Researcher: The target is a WH1 domain-containing protein from Lophotrochozoa: RLWAELFEVQEEDGEICWSKLSDDVVPINITCVQNNPLAIFQITAYNRHVEKIFDVKLTQPGTRITQASECFVHWKDSKLDHEWGLNFTTPTDARRFRECC

The starting design is a 91-residue minibinder: MSVEEKKKRAARELREILSEKEKERLARYIRKLRKRGLPIAINILHYFAIKPPDKKIGEKFKKVIRKYGFSPEELSEFLEEFAEEILKEVS

Here is the predicted structure of the unmutated complex.
Amino acid sequence: RLWAELFEVQEEDGEICWSKLSDDVVPINITCVQNNPLAIFQITAYNRHVEKIFDVKLTQPGTRITQASECFVHWKDSKLDHEWGLNFTTPTDARRFRECC
Amino acid sequence: MSVEEKKKRAARELREILSEKEKERLARYIRKLRKRGLPIAINILHYFAIKPPDKKIGEKFKKVIRKYGFSPEELSEFLEEFAEEILKEVS
Repeated sequence: RLWAELFEVQEEDGEICWSKLSDDVVPINITCVQNNPLAIFQITAYNRHVEKIFDVKLTQPGTRITQASECFVHWKDSKLDHEWGLNFTTPTDARRFRECC
Repeated sequence: MSVEEKKKRAARELREILSEKEKERLARYIRKLRKRGLPIAINILHYFAIKPPDKKIGEKFKKVIRKYGFSPEELSEFLEEFAEEILKEVS
């Protein structure tokens, strides 16, 4: 099971800042909801009050997932001019996320 | 070497190789993060080491981070503490 902190990008005057969507690390759920003609992965997360705090779809091929550090990956949402980031607890989990998607 | 000594040496080295202009840019960015309540460590890492505003500052951050070899938690602690030191120096 993958555990990460959740982030969304904010940009002002060409400067990028990451805003945190979760208070803590949370379990990341990845479900392949379609695999033909394109793969669509649904990524969800809940806080400890069982409230959904993250629900995004990632389509492949076509989404570039950047591993910006050993534990941090990010990608642009194709539908919402927006960018999501996950900061994993281990480098292994960051690699597993990229490989899964 | 203890984690505390490693962080101390890394911070000293990074402050010694950063120019006055680079330190001022850091301080302005850190103040913005604080004013907006944004996370310090991940934003410093991304903005100055991963996708820096100029190549030289990025290479300086990467050089020091690689030299001392931090775990993810240690790196976060280092960047938080370094941010405090920069604010004190520039203010």

How does it sit?

Modeller: Its second and third helices and their connecting loop lie against the target's strands, around Ile16, Cys17 and Trp18. Binder Tyr29 and Asn43 hydrogen-bond to the backbone there, while binder Lys32 and Arg36 form salt bridges with target Glu15 and Glu12. All structures and binding effects here are computed, with no binder made or measured.

Researcher: What about serine in place of the binder's Asn43, in helix 3?

Modeller: Besides bonding to target Trp18's backbone, Asn43 rests against Cys17 and Trp18. The predicted effect is negative, and the mutant has no reliable placement. Serine's shorter reach may cost packing that this design needs.

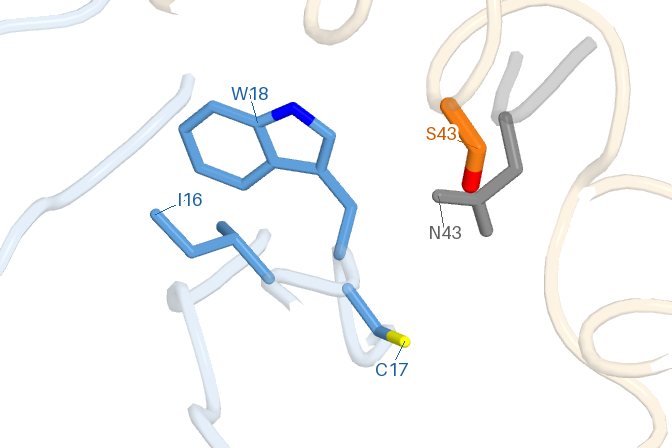
Serine replacing Asn43 near Ile16, Cys17 and Trp18, with the old side chain gray, the new orange and target residues blue. In every panel, a dashed line is a polar contact in that particular model; only those that persist from model to model count as bonds in the text.

Researcher: Proline in place of Lys32, isoleucine in place of Leu38 and aspartate in place of Leu45?

Modeller: Lys32 pairs with target Glu15, loop residue Leu38 meets Cys17 and Ser19, and Leu45 grazes Ser69. Predicted affinity falls, and the docking becomes uncertain. Proline removes a charge pair and could disrupt helix 2, but no edit is isolated.

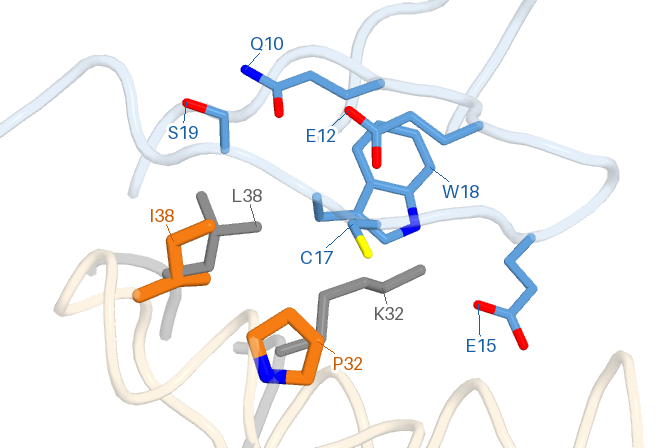
Isoleucine at 38 and proline at 32, overlaid on the earlier pose near target Glu12, Glu15 and Cys17.

Researcher: Isoleucine in place of Tyr29, serine in place of Asn43 and leucine in place of Phe48?

Modeller: Tyr29 bonds to target Ile16 and touches Cys17, Asn43 bonds to Trp18, and Phe48 has no lasting contact. This is a poorer predicted binder, with no dependable pose. Isoleucine lacks tyrosine's hydrogen-bonding hydroxyl, though the serine alone could account for the result.

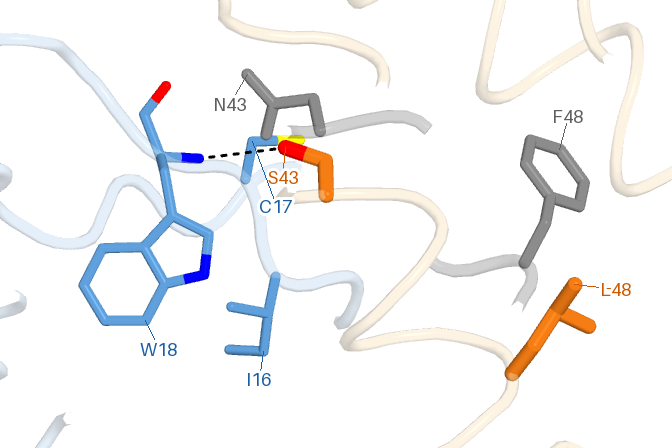
Serine at 43 and leucine at 48, with target Ile16, Cys17 and Trp18.

Researcher: Asparagine in place of Arg36, leucine in place of Ile50 and phenylalanine in place of Pro72?

Modeller: Arg36 engages target Gln10 and Glu12, Ile50 meets Ala68, and Pro72, in helix 5, meets Cys71. The combination is predicted to weaken binding and leaves the orientation unresolved. Losing arginine's salt bridge is one possible cause.

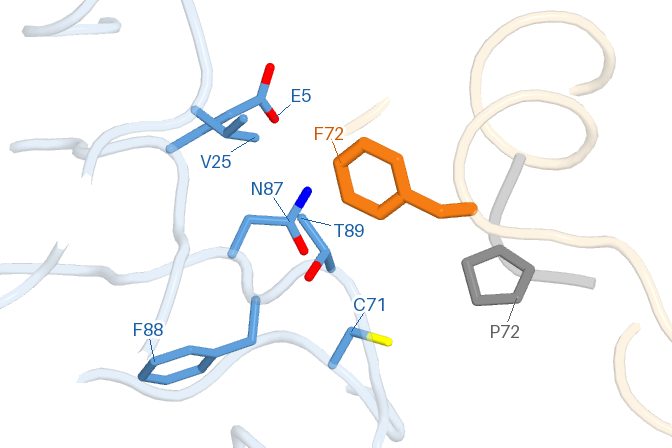
Phenylalanine replacing Pro72 near target Cys71, Asn87 and Thr89.

Researcher: Alanine in place of Ile50?

Modeller: That helix 3 isoleucine leans on Ala68 in a target loop. Predicted affinity falls, with no trustworthy pose. A methyl group is probably too small to maintain the contact.

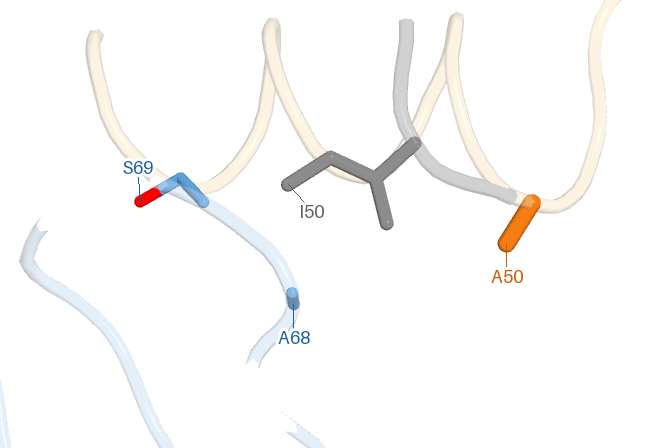
Alanine replacing Ile50, overlaid on the earlier pose beside target Ala68 and Ser69.

Researcher: Valine in place of Ile42?

Modeller: Ile42, in helix 3, nestles against target Phe7, Phe72 and Asn87. The effect is predicted to be negative, and the placement is doubtful. One carbon fewer may leave this largely aromatic patch underfilled.

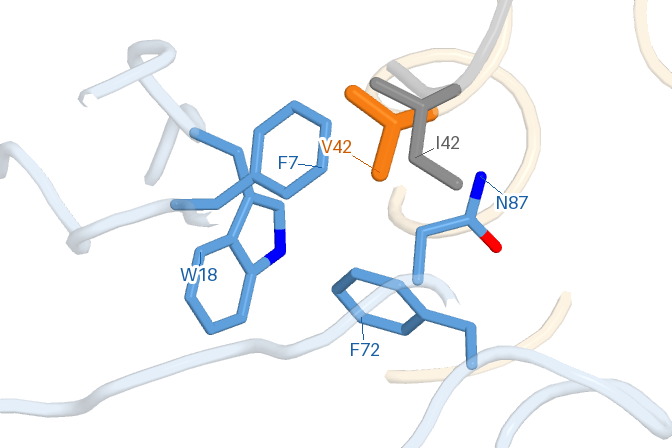
Valine replacing Ile42 among target Phe7, Trp18, Phe72 and Asn87.

Researcher: Glycine in place of Pro39, alanine in place of Asn43 and lysine in place of Pro72?

Modeller: Loop residue Pro39 brushes target Phe7, Trp18 and Lys20, Asn43 bonds to Trp18, and Pro72 touches Cys71. The mutant is a poorer predicted binder and cannot be placed with confidence. Alanine offers no side-chain hydrogen bond and glycine may loosen the loop, but their effects are inseparable here.

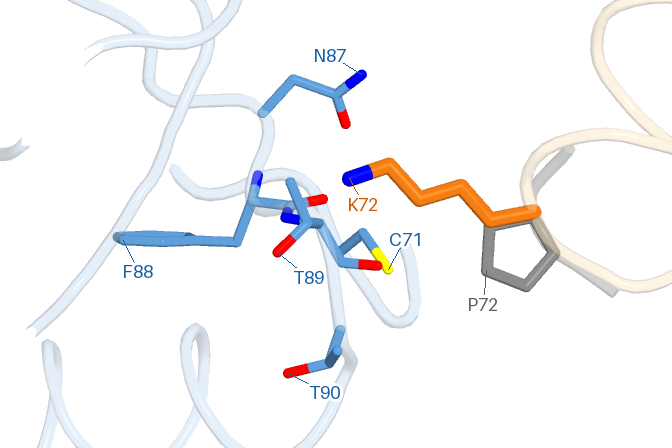
Lysine replacing Pro72, overlaid on the earlier pose near target Cys71, Asn87 and Thr89.

Researcher: Isoleucine in place of Tyr29, phenylalanine in place of Leu38 and arginine in place of Tyr47?

Modeller: Tyr29 bonds to target Ile16, Leu38 covers Cys17 and Ser19, and Tyr47 lies against Glu15. Together the edits are predicted to weaken binding, and no clear arrangement emerges. The missing Tyr29 bond may contribute, so phenylalanine cannot be judged separately.

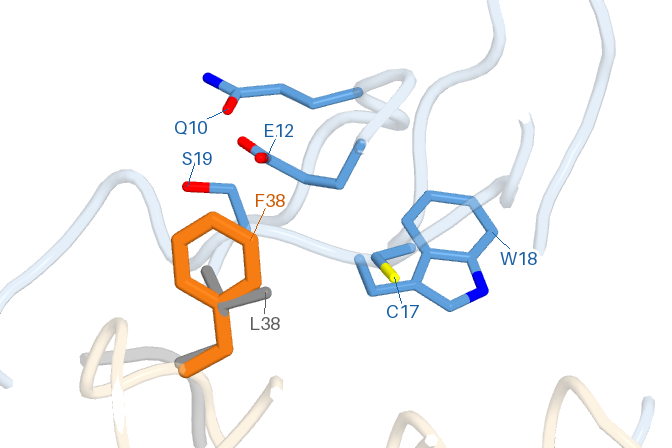
Phenylalanine replacing Leu38 near target Gln10, Glu12, Cys17 and Ser19.

Researcher: Leucine in place of Ile42?

Modeller: This is again the contact with target Phe7, Phe72 and Asn87. Predicted affinity falls, and the pose is uncertain. Leucine matches isoleucine's size but branches differently, so shape seems to matter too.

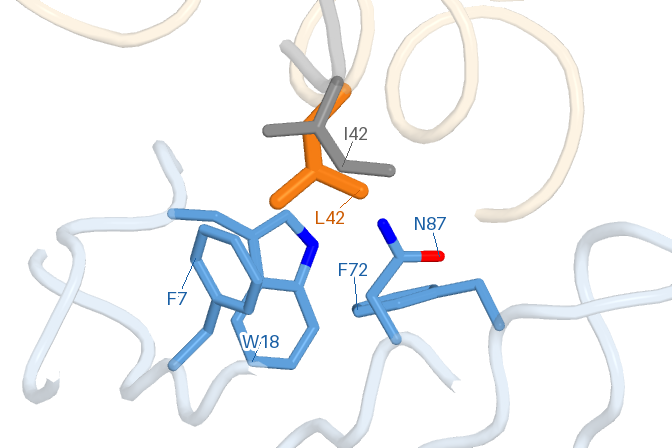
Leucine replacing Ile42 among target Phe7, Trp18, Phe72 and Asn87.

Researcher: Tryptophan in place of Pro39?

Modeller: The proline only skims target Phe7, Trp18 and Lys20. The predicted effect is negative, without a settled docking. The bulky ring may crowd this spot.

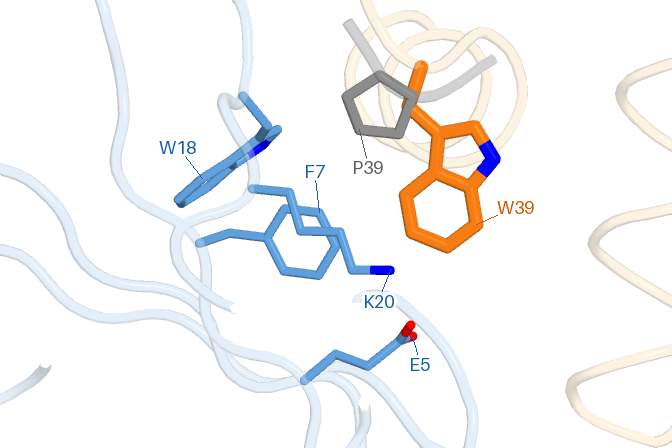
Tryptophan replacing Pro39 near target Phe7, Trp18 and Lys20.

Researcher: Tyrosine in place of His46?

Modeller: His46, in helix 3, rests on target Trp18. Predicted affinity rises, and this becomes the working design. Tyrosine touches Ile16 and His74 as well as Trp18, while binder Leu45 gains packing on Ala68 and Ser69, and Ala49 on Ala68. The larger ring probably spans the surface better and helps seat the helix.

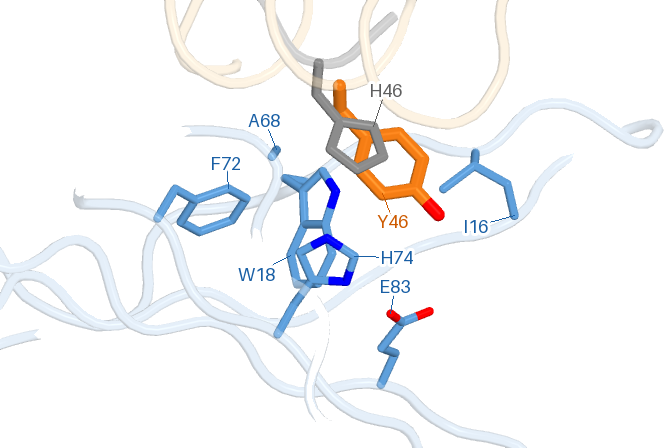
Tyrosine replacing His46 near target Ile16, Trp18 and His74.

Researcher: Tyrosine in place of Leu38?

Modeller: The leucine lies over target Cys17 and Ser19. This edit is predicted to strengthen binding greatly and joins the working design. Tyrosine keeps both contacts, extends to Gln10 and Glu12, and hydrogen-bonds to Glu12. Binder Lys32 also gains a bond to Glu12's backbone. A ring with a polar tip seems well suited to where the cysteine borders polar residues.

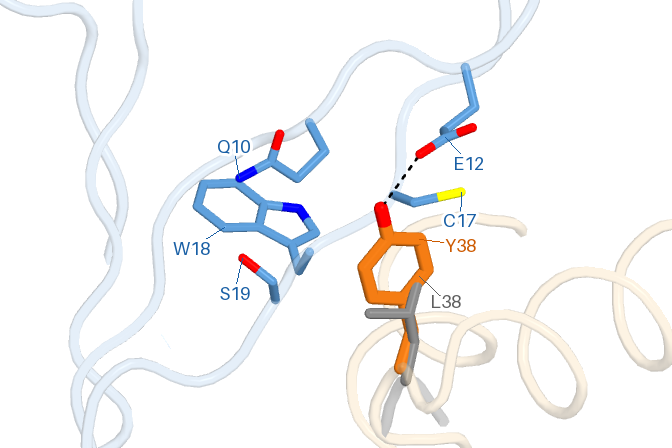
Tyrosine replacing Leu38 near target Gln10, Glu12, Cys17 and Ser19.

Researcher: Arginine in place of Pro39, valine in place of Ile42 and glycine in place of Ala49?

Modeller: Pro39 now sits against target Phe7 and Trp18, Ile42 against both plus Phe72 and Asn87, and Ala49 against Ala68. Predicted affinity falls sharply, and no credible pose remains. Valine was already unfavorable alone, glycine may destabilize helix 3, and arginine could repel target Lys20, but their shares are unknown.

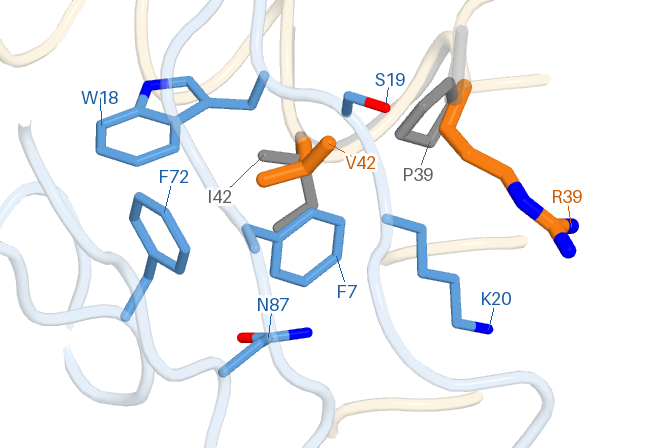
Valine at 42 and arginine at 39 near target Phe7, Trp18, Lys20 and Phe72.

Researcher: Glutamate in place of Arg66?

Modeller: Arg66, in helix 4, has no persistent target contact. The mutant is a poorer predicted binder. Glutamate makes none either, and binder Tyr38 adds a contact with target Trp18, so the contacts do not explain the decline.

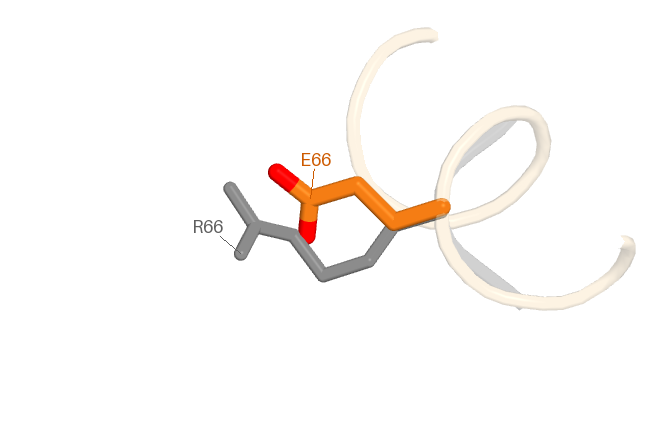
Glutamate replacing Arg66, with no target residue close enough to draw.

Researcher: Glutamine in place of Leu45?

Modeller: Leu45 covers target Ala68 and Ser69. The predicted effect is negative. Glutamine retains only Ser69, binder Pro39 and Ile42 lose Trp18, and Ile50 loses His74. A polar side chain may support helix 3 less well against this target loop.

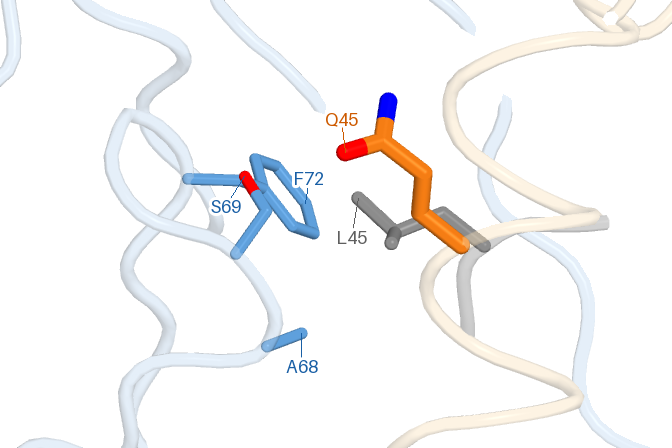
Glutamine replacing Leu45 near target Ala68, Ser69 and Phe72.

Researcher: Aspartate in place of Pro39, serine in place of Asn43 and serine in place of Pro72?

Modeller: Pro39 touches target Phe7 and Trp18, Asn43 touches Cys17 and Trp18 and bonds to the latter's backbone, and Pro72 meets Cys71. Predicted affinity rises, so all three enter the working design.

Asp39 keeps Phe7 and forms a backbone-to-backbone hydrogen bond with Trp18, plausibly through the amide hydrogen that proline lacks. Ser43 keeps the hydrogen bond but loses the packing. Ser72 touches Cys71 and Thr89 and bonds to Asn87 and the Phe88 backbone. Binder Tyr38 trades Ser19 for Trp18. The added bonds may explain the gain, but no single edit can be credited, and Ser43 alone was unfavorable in the starting design.

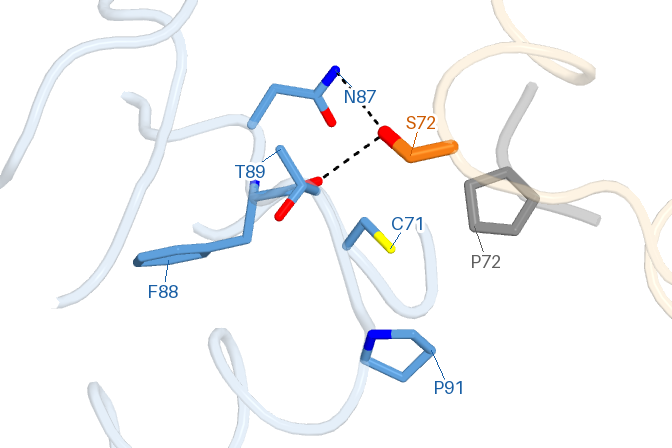
Serine replacing Pro72 near target Cys71, Asn87, Phe88 and Thr89.

Researcher: Which design is best overall?

Modeller: That one, carrying Tyr38, Asp39, Ser43, Tyr46 and Ser72. It is a far better predicted binder than the start, with a confidently modelled interface: MSVEEKKKRAARELREILSEKEKERLARYIRKLRKRGYDIAISILYYFAIKPPDKKIGEKFKKVIRKYGFSSEELSEFLEEFAEEILKEVS

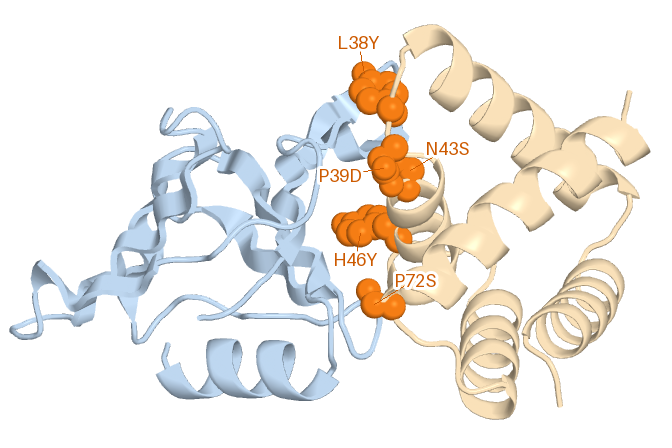
The final complex, with the target pale blue, the binder pale orange and changed side chains as orange spheres.

Researcher: What does this target want from a binder?

Modeller: The predictions favor tyrosine at binder position 38, packing on target Cys17 and bonding to Glu12, and at 46, spanning Ile16, Trp18 and His74. They favor isoleucine at 42 against the aromatic patch, and nonpolar Leu45 and Ile50 against the Ala68 loop. Small polar residues at 39, 43 and 72 are favored as a set, bonding to target Trp18, Asn87 and Phe88. Binder Tyr29 retains its backbone bond and Lys32 and Arg36 their salt bridges, though none was changed alone.

The predictions argue against valine or leucine at 42, alanine at 50, glutamine at 45, tryptophan at 39 and, for unclear reasons, glutamate at 66.